Side-chain choices in a nanobody against a bacterial plasmid stabilization protein

The site on this bacterial plasmid stabilization protein posed a problem of mixed chemistry. Its largely helical surface set aromatic and aliphatic side chains among charged ones, so a nanobody had to cover nonpolar groups while accommodating their polar neighbours. All structures and binding outcomes described here were computed, and none was measured.

Target sequence: MLYKIVLTRVAEKEYGYLFKHNRPIFERVKKALHSIALDPYQGKPLKLKLKGKWSYRVGMYRIIYSIDNNILTVFILDIGHRREVYR

Starting nanobody, the first parent sequence: QVQLQESGGGLVQAGGSLRLSCAASGSVILIFAAGWYRQAPGKQRELVAHSLSEGVIFYADSVKGRFTISRDNAKNTVYLQMNSLKPEDTAVYYCNADVFSSRASLGDYWGQGTQVTVSS

Predicted structure:
């Protein structure tokens, strides 16, 4: 099932920053958005205060998103450099 | 099964305009993302314009305000309008698109390039 991808203002700014300043990561994030559009459930479901949201890893970056199946849309909430220790 | 074909390149004087077209043919269901890249001799290919959707559009600083990416999904065609051209815009311009050829098949495709030469 193909999902529509919608970036929040936060995610759009981060995507634009990668476009301007980090082309290798920009290309990988773009491809990650393809994968999420095809199957958003392949990501990692988040817990606790982020319950109901999902994470997709791109090297040292992560894409945080939510899935709305009623309108077949994925909302990309954040694209950020990972600062947390791997679990 | 998907092919991209650029057109509209050529020789133009500085200050002039060109419109590049990139037609996607074959099994095209949806163009997910599109971009224009350019490569001058001896330099690395650079991304100058990117469209993820109508509202998510980015330009390299060197072309912002002068170049406009757009697309016509009914014609499966991506455009680059280039205004106020400068000699430093001289390059081979490549179309790149991520295209769904089925609900389960997404491909990354490139055109063969079109030469743009801007004379002073």
């Amino acid at each position: 099932m193909l999902y529509k991808i919608v970036l929040t203002r936060v995610a759009e700014k981060e995507y634009g920053y990668l476009f301007k300043h980090n082309r290798p990561i920009f290309e990988r994030v773009k491809k990650a958005l393809h994968s999420i559009a095809l199957d958003p459930y392949q990501g990692k479901p988040l817990k606790l205060k982020l319950k109901g949201k999902w994470s997709y890893r791109v090297g040292m970056y992560r894409i945080i998103y939510s899935i709305d199946n009623n309108i077949l849309t994925v909302f990309i909430l954040d694209i950020g450099h990972r600062r947390e220790v791997y679990r | 099964q998907v092919q991209l074909q650029e057109s509209g390149g050529g020789l133009v004087q500085a200050g002039g305009s060109l419109r590049l077209s990139c037609a996607a043919s074959g099994s095209v269901i949806l163009i997910f993302a599109a971009g224009w890249y350019r490569q001058a001799p001896g330099k690395q290919r650079e991304l100058v314009a990117h469209s993820l959707s109508e509202g998510v559009i980015f330009y390299a600083d060197s072309v912002k305000g002068r170049f406009t990416i757009s697309r016509d999904n009914a014609k499966n065609t991506v455009y680059l309008q280039m205004n106020s051209l400068k000699p430093e815009d001289t390059a081979v311009y490549y179309c790149n698109a991520d295209v769904f050829s089925s609900r389960a098949s997404l491909g990354d495709y490139w055109g063969q390039g079109t030469q743009v030469t801007v004379s002073s």

Residues are numbered sequentially along each chain rather than by an antibody convention. All substitutions were in the binder.

1. His50Ser was combined with Asp108Asn. In CDR2, His50 had hydrogen-bonded to target Tyr15 and packed against Tyr15, Phe19, Phe26 and Lys30, while Asp108 in CDR3 had no lasting contact. The variant scored below the parent sequence and could not be placed reliably. Serine was probably too small to fill the aromatic patch, although the substitutions were not tested separately.

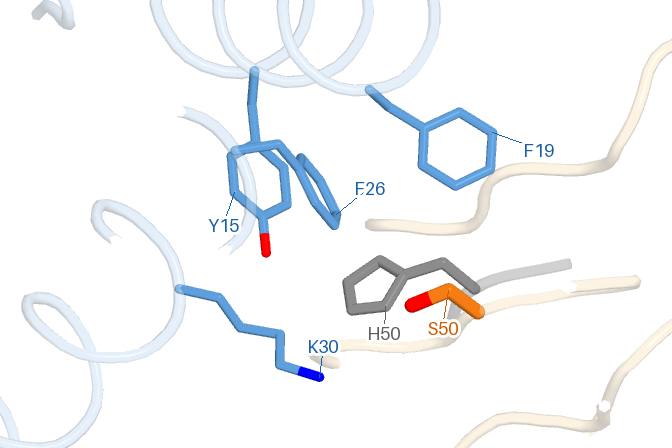
His50Ser beside target Tyr15, Phe19, Phe26 and Lys30, with the old side chain gray, the new one orange and target residues blue. The close-ups each come from a single predicted structure, whose polar contacts are dashed; the text goes by what most predictions agree on, which may be fewer bonds.

2. Ala33Lys changed a CDR1 residue that grazed target Lys30, and Phe100Asn replaced a CDR3 ring resting on target Leu2 and Leu38. Predicted affinity fell, and no dependable binding geometry emerged. Repulsion between the lysines or loss of nonpolar packing could have been responsible.

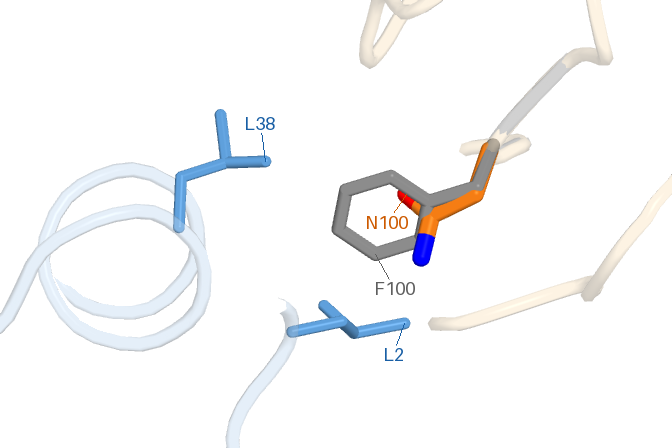
Phe100Asn near target Leu2 and Leu38, with the variant overlaid on the parent's pose.

3. Gly55Ala and Asp108Thr altered a CDR2 glycine at the fringe of target Glu12 and an aspartate with no steady partner. Computed binding held level. Both positions stayed peripheral, which probably explained their tolerance, and binder Leu52 picked up target Leu7.

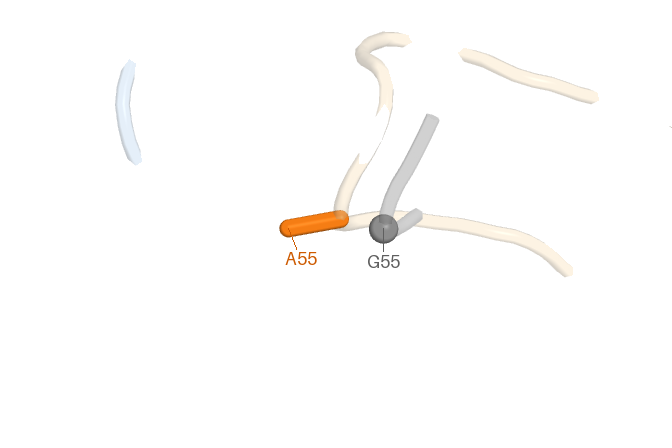
Gly55Ala, with no target residue near enough to draw.

4. Leu52Gly removed a CDR2 side chain packed on target Tyr15, while Arg103Met changed a CDR3 residue skimming target Met1 and Leu38. The variant was predicted to bind more weakly, and its placement was uncertain. Glycine may have uncovered the tyrosine ring and loosened the loop.

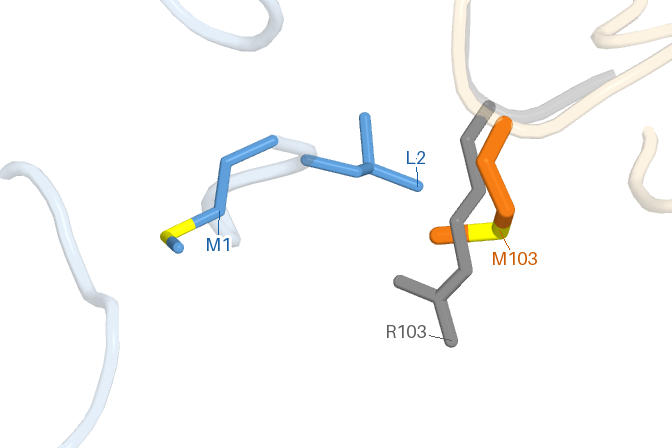
Arg103Met beside target Met1 and Leu2.

5. Leu30Asn, in CDR1, was paired with Phe58Ile, in CDR2. Leu30 had brushed target Leu2, and Phe58 had lain against target Tyr15, Gly16 and Phe19. Predicted affinity was essentially unchanged. Asn30 remained marginal, and Ile58 kept Tyr15 and Gly16 but lost Phe19, suggesting that an aromatic ring was dispensable here.

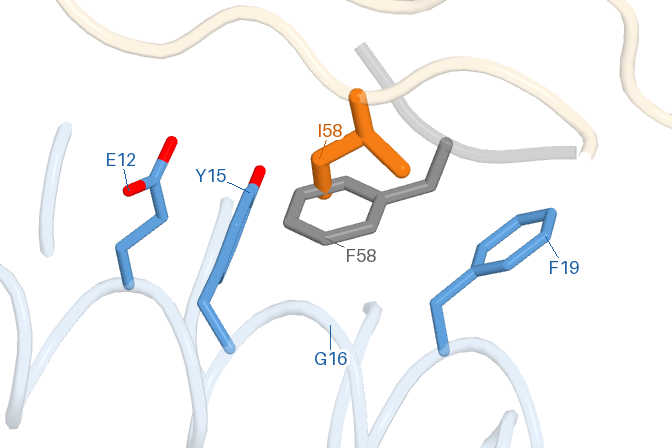
Phe58Ile with target Glu12, Tyr15, Gly16 and Phe19.

6. Phe58Leu again replaced the ring on target Tyr15, Gly16 and Phe19, this time with Val99Ile at a CDR3 position lacking stable contact. The predicted gain was large, and the variant became the parent sequence. Leu58 retained all of the ring's partners, while Ile99 stayed off the target. Binder Glu54 now reached target Ile5, and binder Val56 reached target Glu12. Leucine, branching farther from the backbone than isoleucine, may have fitted the helix better, but an indirect effect of Ile99 could not be excluded.

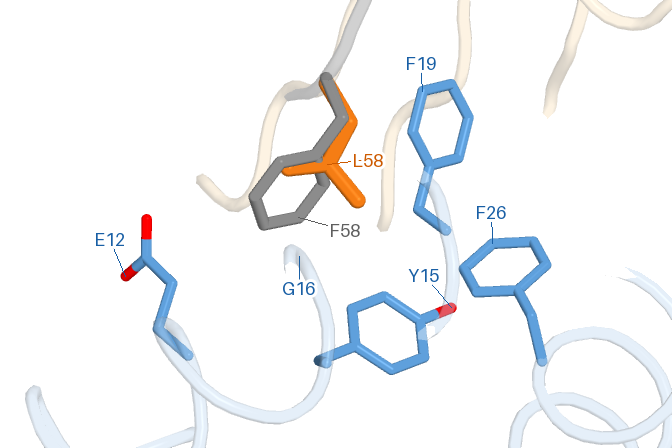
Phe58Leu with target Glu12, Tyr15, Gly16, Phe19 and Phe26.

7. Val56Lys was made with Arg103Tyr. In CDR2, Val56 had packed on target Leu7, Glu12 and Tyr15, whereas Arg103 only grazed target Leu2 and Leu38. Computed binding went down sharply, leaving no trustworthy model of the complex. Despite the nearby glutamate, a long, charged lysine may have suited this partly nonpolar spot poorly.

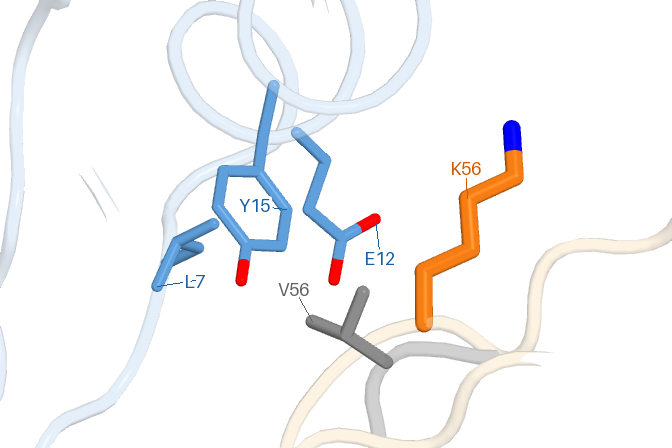
Val56Lys with target Leu7, Glu12 and Tyr15.

8. Tyr59His in CDR2 and Ala104Tyr in CDR3 changed residues that brushed target Phe19 and Leu38, respectively. The variant scored about level with its parent. His59 stayed at the edge and Tyr104 found no steady partner, so the added ring apparently went unused.

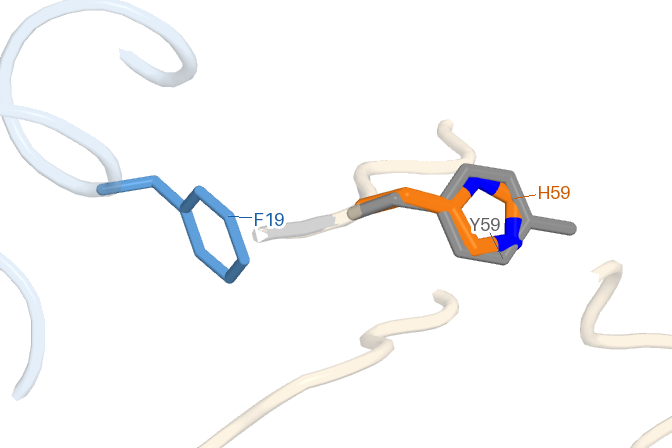
Tyr59His beside target Phe19.

9. Leu30Ile and Asn96Ser, the latter in CDR3, affected glancing contacts with target Leu2 and Lys30, respectively. Predicted affinity hardly moved. Ile30 remained peripheral and Ser96 lost touch. Binder Phe100 gained target His34, perhaps offsetting the loss of binder His50's packing on target Lys30 and of the hydrogen bond from framework Tyr37 to target Glu27.

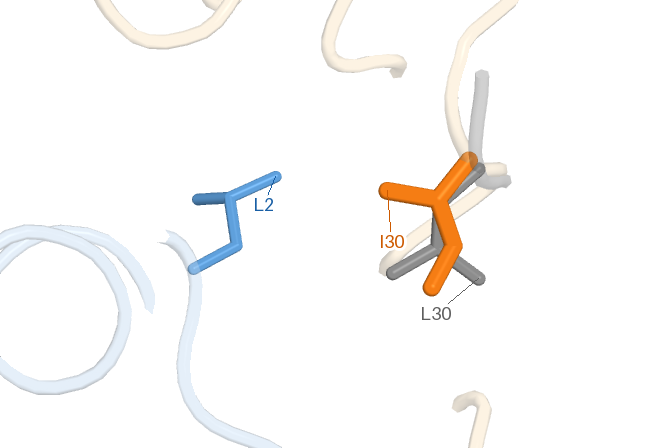
Leu30Ile beside target Leu2.

10. Tyr59Lys replaced the ring skirting target Phe19, and Phe100Tyr added a hydroxyl to the ring on target Leu2 and Leu38. A large predicted loss followed. Tyr100 kept its packing and hydrogen-bonded to the backbone of target His34, but binder Asp98 lost its own hydrogen bond to that residue. Lys59 remained marginal. Burying the hydroxyl may have been costly, though the contacts did not account for so large a drop.

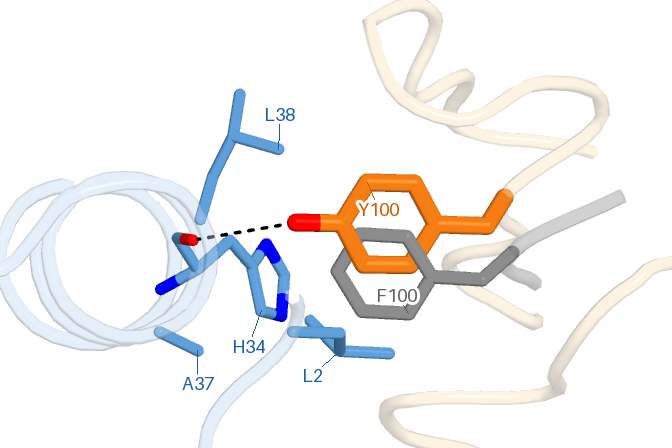
Phe100Tyr with target Leu2, His34, Ala37 and Leu38.

11. Leu58Gly stripped away the side chain on target Tyr15, Gly16 and Phe19, and Leu106Val shortened a CDR3 residue on target His34. The variant scored far below the parent sequence. Val106 kept its partner, but Gly58 had none. Binder His50 parted from target Tyr15, and binder Tyr37 lost its bond to target Glu27. Despite new packing elsewhere, emptying position 58 probably unsettled the aromatic patch.

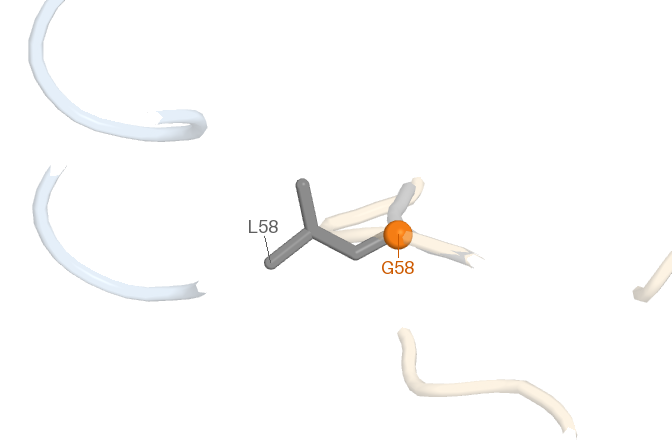
Leu58Gly, with the old binder overlaid on the new pose and no target residue near enough to draw.

12. Val56Ala trimmed the side chain on target Leu7, Glu12 and Tyr15, while Arg103Gln removed a charge at the margin of target Leu2 and Leu38. Computed binding stayed about the same. Ala56 lost Leu7 but made a backbone hydrogen bond to Glu12, and Gln103 packed on target Met1 and bonded to the Leu2 backbone. These additions may have balanced losses elsewhere, including binder Tyr37's bond to target Glu27.

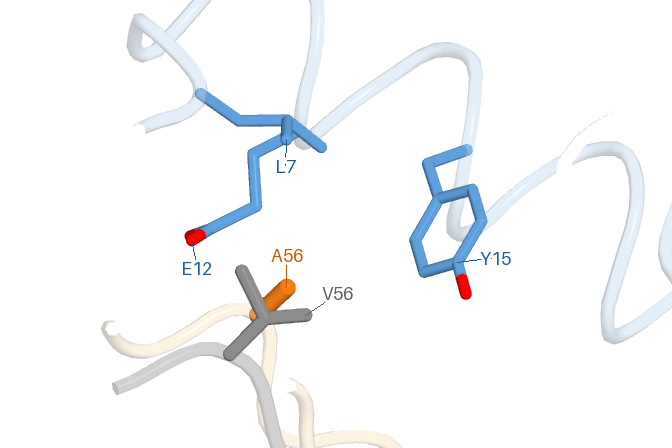
Val56Ala with target Leu7, Glu12 and Tyr15.

13. Val56Pro changed the same contact with target Leu7, Glu12 and Tyr15, and Asn96Tyr enlarged a residue grazing target Lys30. Predicted affinity fell. Both new residues kept the old contacts, while binder Asp108 gained a salt bridge to target Lys31 and binder Glu54 left target Ile5. The contacts offered no clear explanation, though proline may have strained CDR2.

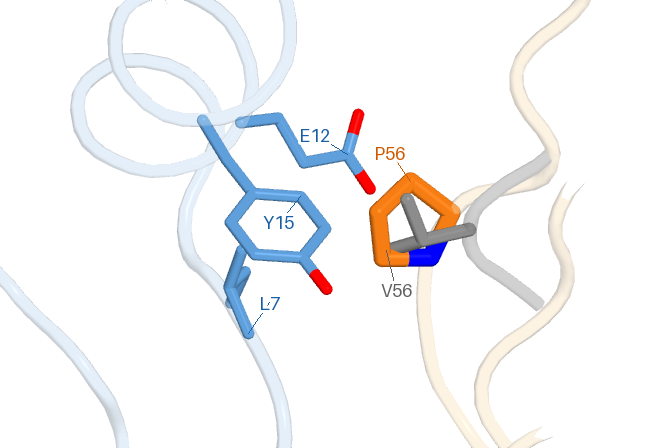
Val56Pro with target Leu7, Glu12 and Tyr15.

14. Phe32Met in CDR1 accompanied Asp98Tyr in CDR3. Phe32 had packed on target Ile5, Leu33 and His34, and Asp98 had formed a salt bridge with target Lys30 and a hydrogen bond with His34. The variant was predicted to bind far more tightly and became the parent sequence. Met32 lay on target Leu2 and His34, and Tyr98 on target Lys30, Lys31 and His34. Binder Ala33 gained a backbone hydrogen bond to His34, Tyr37 a bond to Lys30, and framework Leu47 a contact with target Phe26, while some CDR2 packing was lost. A ring covering the histidine and the lysines' aliphatic stems may have been worth more than the salt bridge.

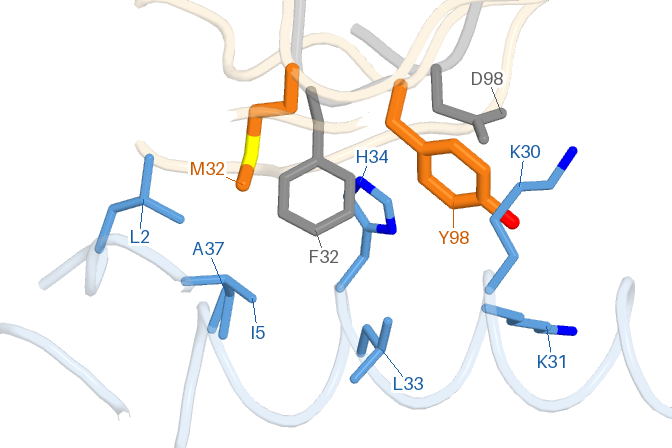
Phe32Met and Asp98Tyr with target Leu2, Ile5, Lys30, Lys31, Leu33, His34 and Ala37.

15. Met32Phe restored the ring in place of the methionine on target Leu2 and His34, and Leu106Gly removed another side chain on His34. The variant scored on a par with its parent. Phe32 recovered target Ile5 and Leu33, Gly106 lost contact, and binder Ile99 replaced Ala33 as the backbone partner of His34. This pointed to Tyr98 as the main source of the preceding predicted gain, although the change at 106 prevented a clean comparison.

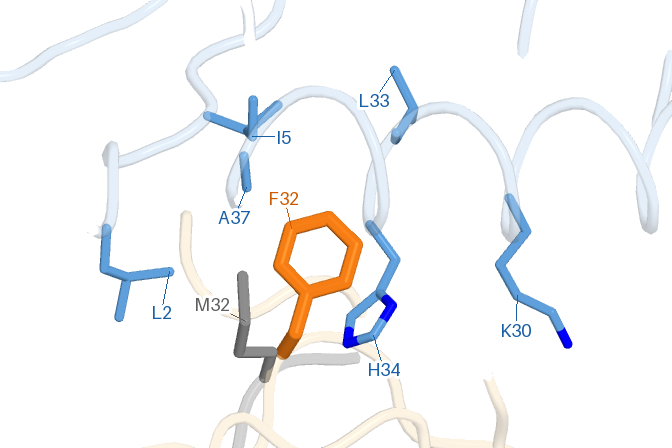
Met32Phe with target Leu2, Ile5, Lys30, Leu33, His34 and Ala37.

16. Gly55Arg and Ala104Arg put positive charges at a position without steady contact and at one brushing target Leu38. There was no clear predicted gain or loss. Arg55 formed a salt bridge with target Glu12, and Arg104 grazed target Met1. At the rim, competition from water probably left the ion pair worth little.

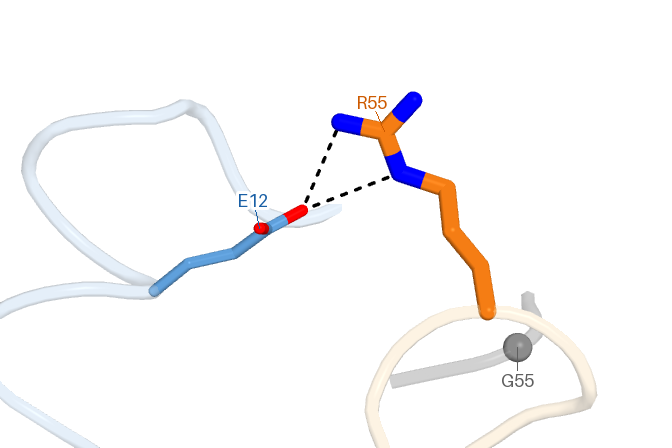
Gly55Arg beside target Glu12.

17. Met32Gly removed the side chain on target Leu2 and His34. His50Gln replaced the ring that bonded to target Tyr15 and packed on Tyr15, Phe26 and Lys30. Computed binding went down steeply. The binder shifted, with Gly32 only skimming His34. Gln50 kept the hydrogen bond and Lys30 contact but lost the aromatic packing, so reduced packing at either position could have been the cause.

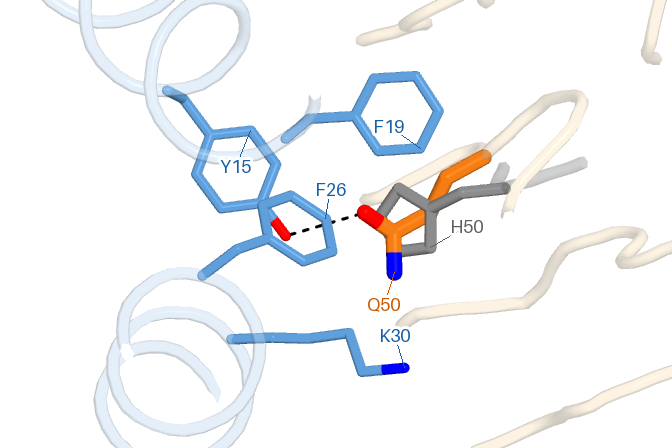
His50Gln with target Tyr15, Phe19, Phe26 and Lys30.

Variant 14 was the best design overall, carrying Phe32Met, Phe58Leu, Asp98Tyr and Val99Ile. Its interface was modelled with confidence, and it was predicted to bind far more tightly than the starting nanobody.

Final sequence: QVQLQESGGGLVQAGGSLRLSCAASGSVILIMAAGWYRQAPGKQRELVAHSLSEGVILYADSVKGRFTISRDNAKNTVYLQMNSLKPEDTAVYYCNAYIFSSRASLGDYWGQGTQVTVSS

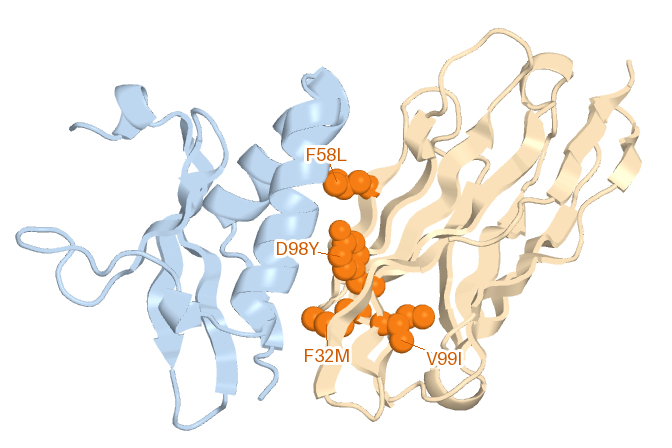
The final complex, with the target pale blue, the binder pale orange and side chains differing from the start as orange spheres.

Because substitutions came in pairs, preferences at single positions remained inferences. The predictions favored close packing on two parts of the target. Around target Tyr15, Phe19 and Phe26, they favored the binder's hydrogen-bonding His50 ring, leucines at 52 and 58, and a compact valine or alanine at 56, supported by framework Leu47. Around target Lys30, Lys31 and His34, they favored tyrosine at 98 and a substantial nonpolar residue at 32, with Phe100 covering target Leu2 nearby. Ile99 accompanied a large predicted gain without an evident role.

The changes to avoid, judged by predicted losses, were glycine at binder positions 32, 52 or 58, lysine at 33, 56 or 59, proline at 56, and replacements for His50 or Phe100 of the kinds tried. An extra salt bridge or hydrogen bond at the rim brought no evident predicted benefit.